User: The site on this bacterial YlxP-like protein combines strands, where hydrophobic and polar side chains mingle, with helices carrying both positive and negative charges. How can a nanobody's loops cover the greasy parts while still satisfying the polar ones?

The target is: MLLGILKVELFFPENGSLKEKRYYLRSIKDKIKANFNVSVAEIDHHDLWQRSQMAIVCVGAERSIVEETLAKVRNFFDRNYPEFIIGMSLDYLKV

The starting nanobody is: QVQLVETGGGLVQTGGSLRLSCKASGRTFSIPAMGWFRQAPGKERDFVAKILWFGRYTTYADSVKGRFTISRDNASNMVYLLMNNLKPEDTAVYYCAAQKNSWPGLLEPSDFDYWGQGTQVTVSS

Predicted starting complex, target first:
Amino acid sequence: MLLGILKVELFFPENGSLKEKRYYLRSIKDKIKANFNVSVAEIDHHDLWQRSQMAIVCVGAERSIVEETLAKVRNFFDRNYPEFIIGMSLDYLKV
Amino acid sequence: QVQLVETGGGLVQTGGSLRLSCKASGRTFSIPAMGWFRQAPGKERDFVAKILWFGRYTTYADSVKGRFTISRDNASNMVYLLMNNLKPEDTAVYYCAAQKNSWPGLLEPSDFDYWGQGTQVTVSS
């Protein structure tokens, strides 16, 4: 069984409040959950107006399916939020 | 396993331009970022520029801002370094590098996991 972990660092240069950031993040999380079989959460920078680190996690029996799913999520970020992405990592763990 | 191959090095006059290319191959889907470093004779390997494979984020060393441009072509797995207004102090071996974990501020050679063999750039007066 394979666990894939995509982390994305986001920067919102024109955002002026935590409430505004939470609105953006809710919209992003809802779209990801609606389109991909993954878990998604903010995992860092909760108290910062302009930054967020999100984790997207996929579990599966086959590496190729887990890799394909997370590649689609990366493409989703690239298509819809390219100006906000400032960092990224991708890890796989056998469990 | 990722392989990186640089091309485009050479001799150029002061004030001239040169474009370096880096072809990435192998398991590149897990590589979020690519960059360029350079090493002058007797000096340490210094950061030049970094680009994410996704999004629009780029960063540059202060010494090259406004003169160098890093870019990419995802379809061909290519990263480029366009170097304008070259100076003798830009003379170095230029290395392409790849980073498995890319966060702001990870700009040291030890933060990069894969390296090319390097291409020589010589800027004459």

Advisor: Its CDR1 faces the helical side, CDR3 lies along a strand, and CDR2 bridges the two. All structures and binding effects here are computed, and none is measured. Numbering runs sequentially along each chain, without an antibody scheme. Substitutions are always in the nanobody, and each step is compared with the current lead, initially the starting design.

User: What does G55L+S102F do? G55 in CDR2 has a backbone hydrogen bond to target D78, and S102 in CDR3 pairs its backbone with that of target M88.

Advisor: The pair is computed to be strongly unfavorable, and no reliable binding arrangement emerges. Both small residues hold the main chain close to the target, so added bulk may obstruct that approach.

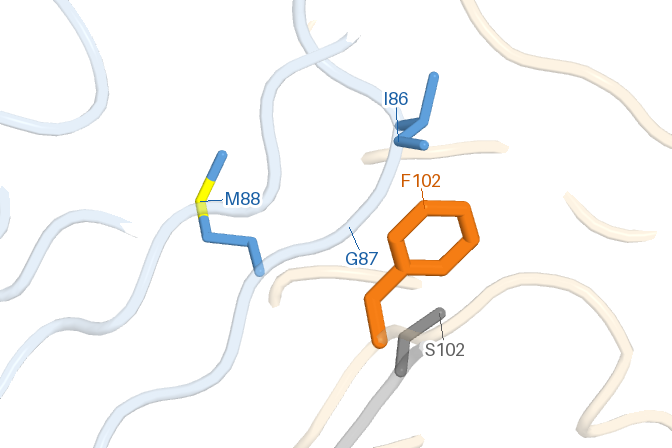
S102F near target I86, G87 and M88, with the old side chain gray, the new one orange and target residues blue. The close-ups each come from a single predicted structure, whose polar contacts are dashed; the discussion ignores those that don't recur across predictions.

User: How about F54L+Y57V in CDR2? F54 rests against target R74, D78 and M88, and Y57 against I86.

Advisor: This step is also computed to be strongly unfavorable, leaving the nanobody's placement uncertain. Leucine may cover the space between helix and strand less well than a flat ring, but the valine could contribute too.

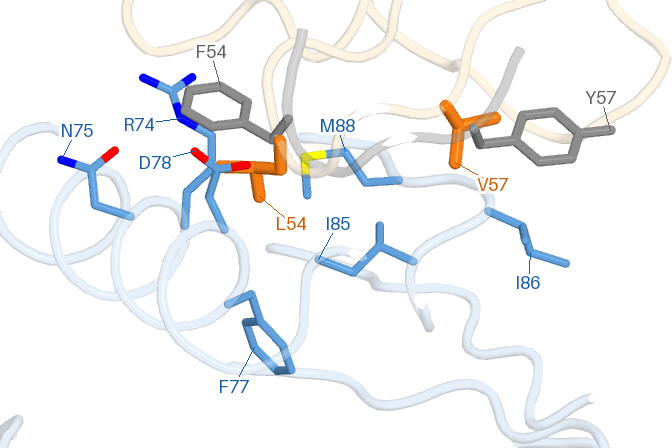
F54L+Y57V with target R74, D78, I86 and M88.

User: Next is F29S+W103F+E108D. In CDR1, F29 touches target E67 and has a backbone hydrogen bond to R74. In CDR3, W103 covers target K7, E9, Q53, G87, M88 and S89, while E108 has no lasting partner.

Advisor: The combination is computed to be favorable and becomes the current lead. S29 gives up E67 but keeps the bond to R74, F103 covers the same patch except S89, and D108 stays out of contact. Nanobody S102 gains a hydrogen bond to the target's M88 backbone. A smaller ring may let CDR3 settle better, though no substitution can be credited alone.

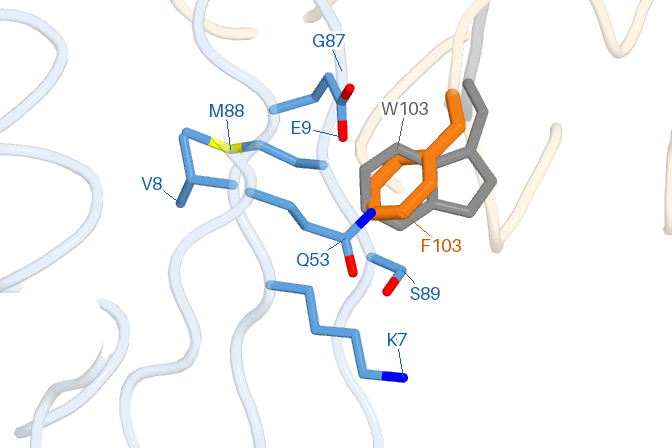
W103F among target K7, E9, Q53, G87, M88 and S89.

User: And P32N+R56T? P32 in CDR1 contacts target M88. R56 in CDR2 leans on target P82 and shares a backbone hydrogen bond with it.

Advisor: These are computed to be favorable, and both join the current lead. N32 keeps the M88 contact and adds a hydrogen bond to R74, while T56 retains only the backbone bond. Nanobody F103 trades target K7 and Q53 for S89, and S102 loses its extra bond. An amide suits arginine's hydrogen bond donors, which plausibly helps, although T56 may share the credit.

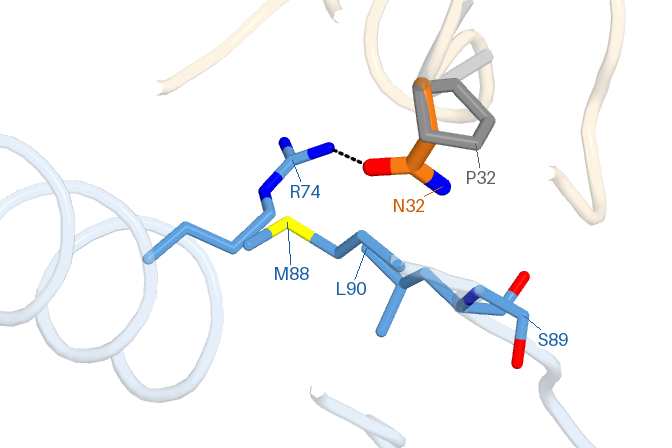
P32N beside target R74 and M88.

User: What about S102R alone, where the serine pairs with the target's M88 backbone?

Advisor: By itself it is computed to be very unfavorable, with no dependable model of the complex. Backbone pairing probably leaves little room for a long side chain, and target K7 may also repel the positive charge.

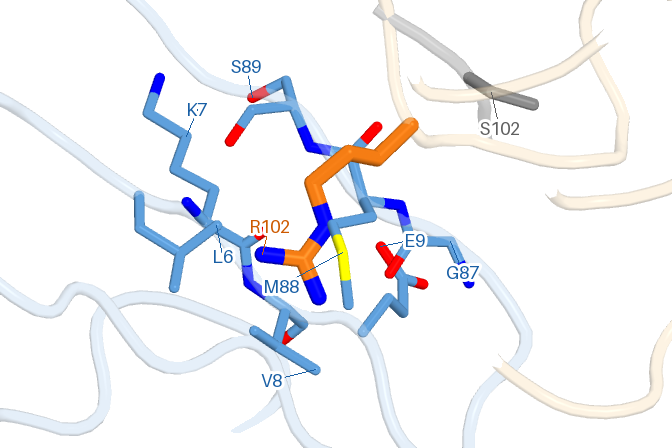
S102R laid onto the earlier design's pose, near target K7, M88 and S89.

User: Consider F54Y+G55F. F54 meets target R74, D78 and M88, and G55 bonds to D78.

Advisor: That is computed to be unfavorable. F55 reaches target F77, D78, I85 and M88 but lacks the backbone bond, and Y54 keeps only R74. Nanobody S29 and N32 both lose their hydrogen bonds to R74, although CDR3 picks up target K7, E9 and Q53. The new ring seems to displace its neighbor, gaining hydrophobic contact at the expense of polar anchors.

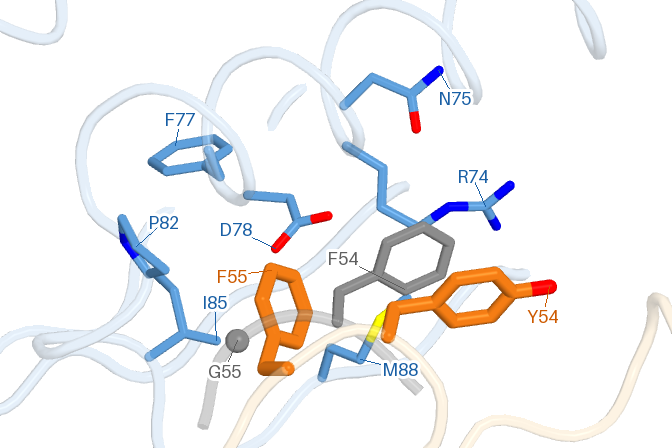
F54Y+G55F with target R74, F77, D78, I85 and M88.

User: What happens with K100R+P104I in CDR3? K100 only grazes target M88, S89 and L90, while P104 sits against I86.

Advisor: The effect is computed to be about neutral, so the current lead stays. R100 forms a salt bridge with target D91, but I104 merely brushes R51 and I86. A gain and a loss may cancel, or the salt bridge may be worth little in competition with water.

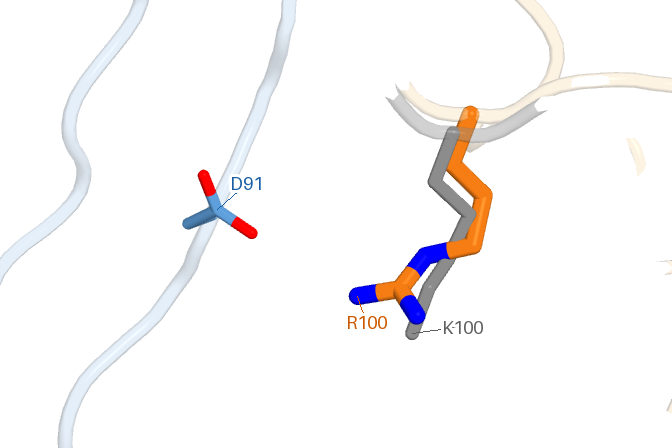
K100R beside target D91.

User: Take R27D+G55T+S102F. R27 in CDR1 lies near the like-charged target R63, while G55 and S102 make their backbone bonds to D78 and M88.

Advisor: Together they are computed to be strongly unfavorable, and the binding mode becomes uncertain. Reversing the charge could relieve repulsion from R63, but target E67 is also in that area. Crowding at nanobody positions 55 and 102 may overwhelm either effect.

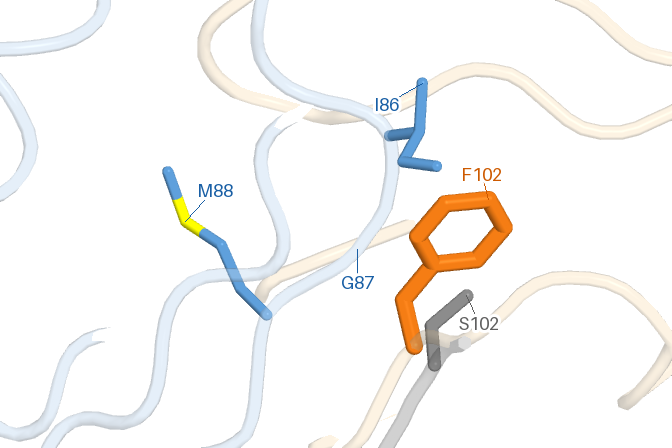
S102F near target I86, G87 and M88.

User: How does L52F+N101Q fare? L52 in CDR2 lies against target I85, I86 and G87, and N101 in CDR3 against S89.

Advisor: It is computed to be unfavorable by a wide margin. F52 keeps I86 and G87 but loses I85, and Q101 still touches S89, which nanobody F103 releases. A rigid ring may fit this hydrophobic stretch less well than leucine, though such modest contact changes hardly explain the size of the drop.

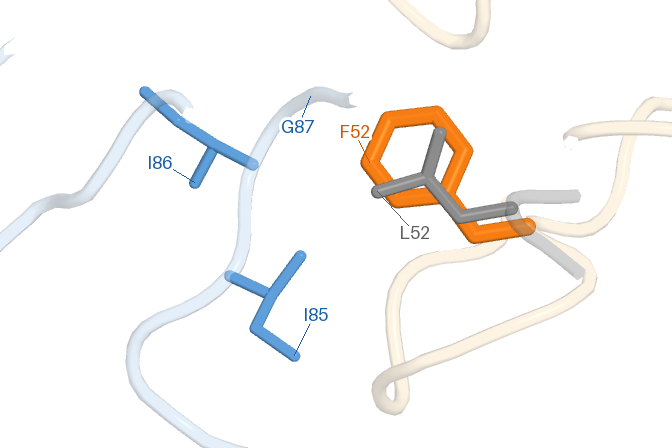
L52F against target I85, I86 and G87.

User: And Y57V+N101F, where the old residues contact target I86 and S89, respectively?

Advisor: This pair is computed to be strongly unfavorable. Both new residues keep those partners, and nanobody T56 gains contact with target P82, so the contacts do not account for the result.

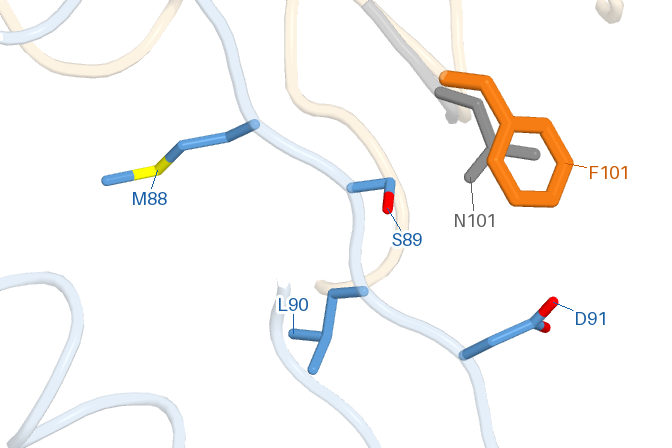
N101F near target S89, L90 and D91.

User: What of F54D+Y57L+F103N? F54 touches target R74, D78 and M88, Y57 touches I86, and F103 covers E9, G87, M88 and S89.

Advisor: The outcome is computed to be very unfavorable, without a trustworthy placement. Replacing both phenylalanines with small polar residues probably strips away the cover around M88, and D54 would bring negative charge near target D78.

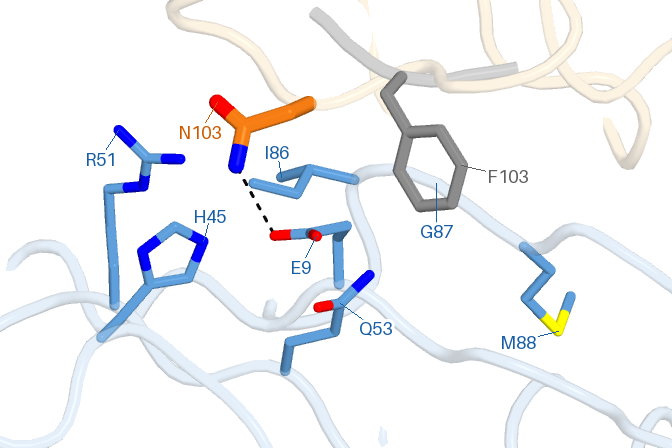
F103N with target E9, G87 and M88.

User: Now N101M+P104W, replacing the CDR3 residues that meet target S89 and I86?

Advisor: These are computed to be strongly unfavorable, and no convincing complex forms. Tryptophan adds considerable bulk and removes proline's backbone constraint, which might disturb the loop. Methionine's share cannot be separated.

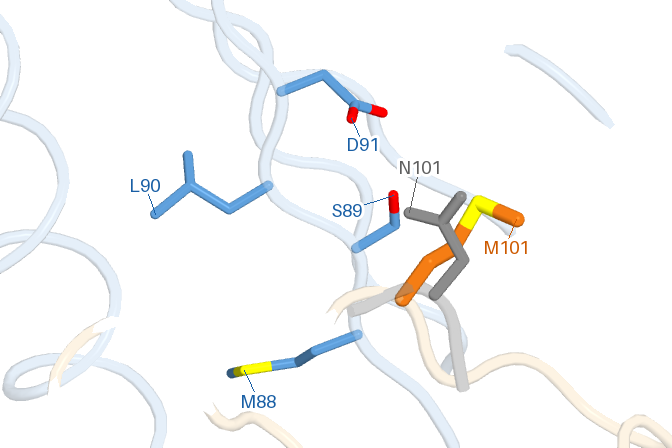
N101M near target S89, L90 and D91.

User: What does N32Q+L52F give? N32 hydrogen bonds to target R74 and touches M88, while L52 contacts I85, I86 and G87.

Advisor: It is computed to be highly unfavorable, with the docking left unresolved. Glutamine's extra carbon could misplace the amide, but L52F already appeared in another poor variant and may be enough.

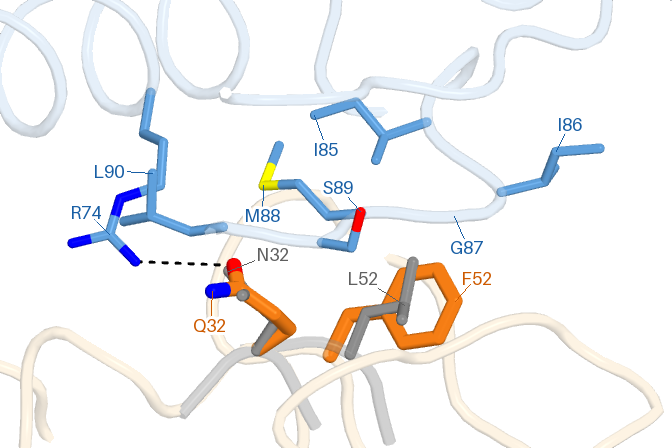
N32Q+L52F with target R74, I85, I86, G87 and M88.

User: How about T56P+S102L? T56 and S102 make backbone-to-backbone bonds with target P82 and M88.

Advisor: This step is computed to be strongly unfavorable and yields no reliable arrangement. Proline has no backbone NH to donate and restricts the turn, while leucine may crowd the target strand. Both pairings could suffer.

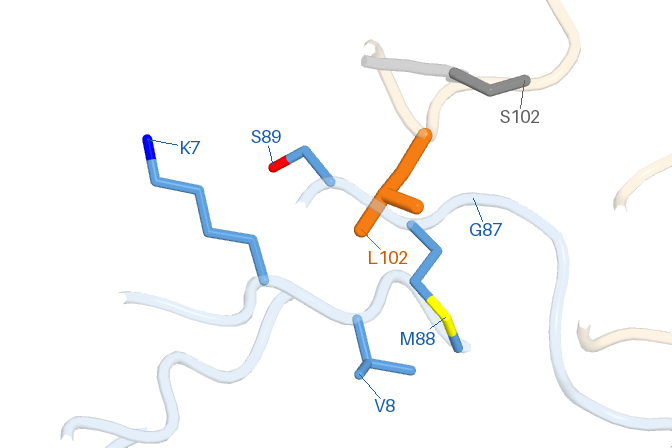
S102L laid onto the earlier design's pose, near target K7, G87 and M88.

User: Next, N101T+F103D. N101 touches target S89, and F103 lies over E9, G87, M88 and S89.

Advisor: The pair is computed to be very unfavorable. T101 keeps S89. D103 forms a salt bridge with target R51, but sits close to the like-charged E9 and loses the ring's packing. The salt bridge apparently cannot repay those costs, though the threonine may add to them.

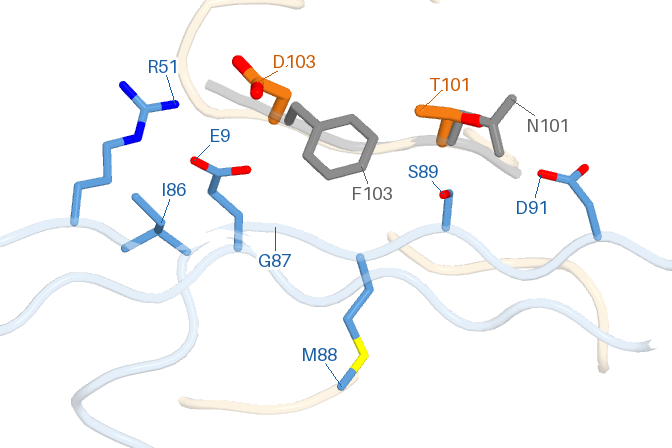
N101T+F103D with target E9, R51, M88 and S89.

User: What about L52W alone, at the leucine touching target I85, I86 and G87?

Advisor: That single substitution is computed to be strongly unfavorable, and the nanobody cannot be placed with confidence. Together with the phenylalanine variants, it suggests too little room here for an aromatic ring.

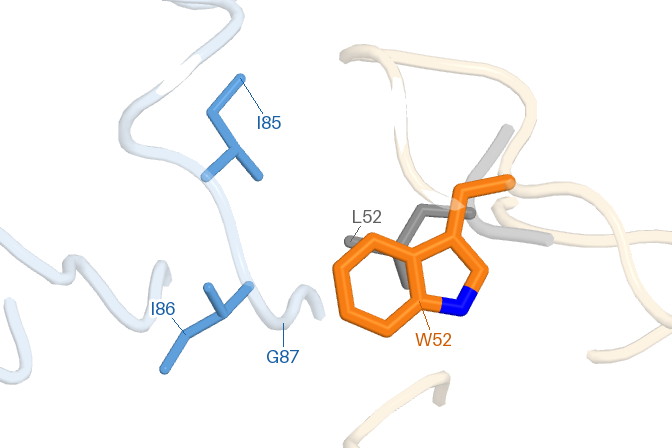
L52W beside target I85, I86 and G87.

User: And S29D+S102N? These serines use their backbones to bond with target R74 and M88.

Advisor: They are computed to be highly unfavorable, again with an uncertain binding mode. Even asparagine may be too large at position 102, and D29 might be repelled by target E67. Either could be responsible.

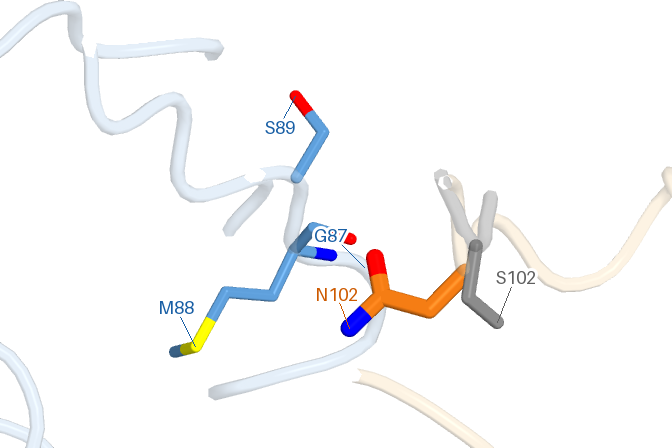
S102N laid onto the earlier design's pose, near target G87, M88 and S89.

User: What does Y57K do, where the tyrosine rests on target I86?

Advisor: It is computed to be favorable and enters the current lead. K57 still contacts I86, presumably through its hydrocarbon stem. Nanobody T56 gains contact with target P82, S102 regains its extra bond to M88, and F103 trades S89 for K7. Similar shifts occur in variants that do not improve, so they explain little. The positive charge may suit the region near target E83, although no salt bridge appears.

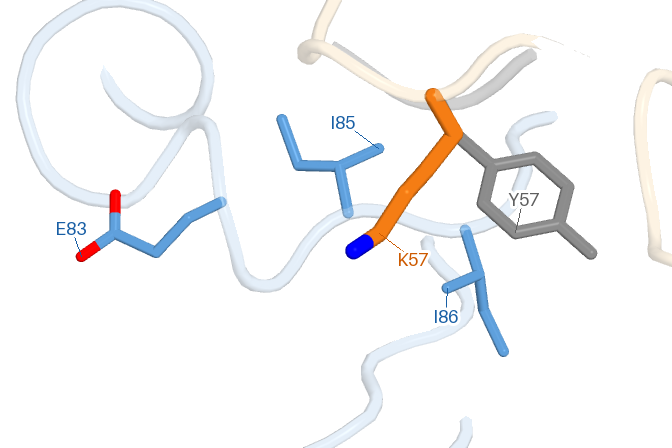
Y57K near target E83, I85 and I86.

User: How about S30T+W53L? Neither S30 in CDR1 nor W53 in CDR2 holds a persistent target contact.

Advisor: The pair is computed to be favorable and is carried into the current lead. T30 just skims target Y92, and L53 has no stable partner. These contacts do not explain the gain, which might come from loop shape.

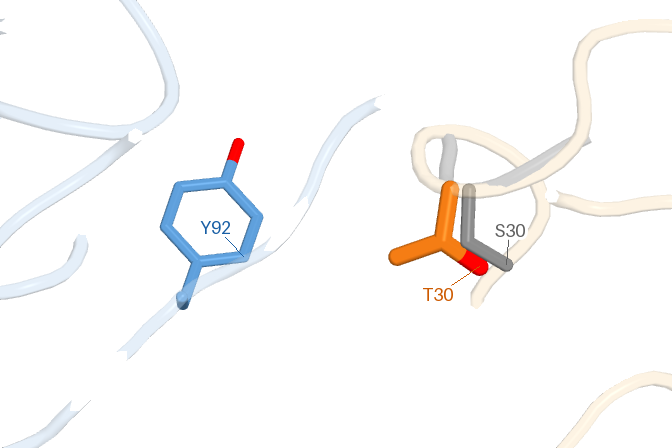
S30T near target Y92.

User: Which design is best overall?

Advisor: It carries F29S+S30T+P32N+W53L+R56T+Y57K+W103F+E108D. Its predicted binding is far more favorable than the start's, and its interface is modelled with confidence.

Its sequence is: QVQLVETGGGLVQTGGSLRLSCKASGRTSTINAMGWFRQAPGKERDFVAKILLFGTKTTYADSVKGRFTISRDNASNMVYLLMNNLKPEDTAVYYCAAQKNSFPGLLDPSDFDYWGQGTQVTVSS

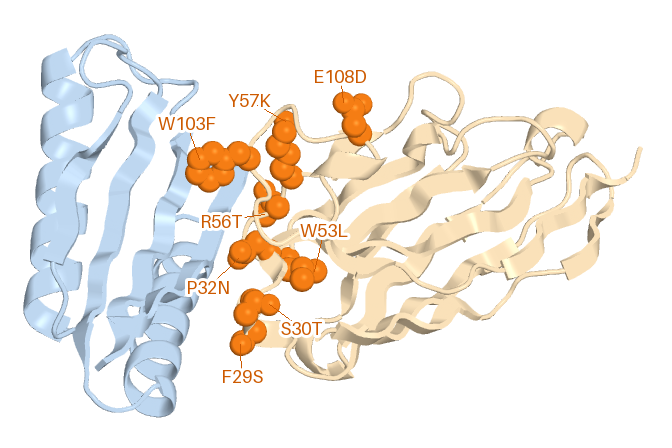
The whole final complex, with the target pale blue, the nanobody pale orange and side chains that differ from the start as orange spheres.

User: So what does this target want from a binder?

Advisor: The predictions favor close backbone contact surrounded by well-sized hydrophobic groups. Nanobody S102 pairs with target M88, G55 bonds to D78, and T56 pairs with P82. Serine and glycine are the preferred choices at 102 and 55, since every variant enlarging either fares worse, although only S102R isolates the effect.

For packing, the predictions favor nanobody L52 against target I85 and I86, F54 between R74, D78 and M88, and F103 across K7, E9, Q53, G87 and M88. Nanobody P104 and the long, flexible K57 also meet target I86, with lysine's benefit shown on its own. On the polar side, nanobody N32 and the S29 backbone hold target R74, N101 meets S89, and R27 forms a salt bridge with E67 despite nearby R63.

The predictions argue against aromatic rings at nanobody position 52 and extra bulk at 102. Less certainly, because these come in combinations, they disfavor replacing N101, putting proline at 56, and exchanging the rings at 54 and 103 for small polar residues, even when that buys a salt bridge.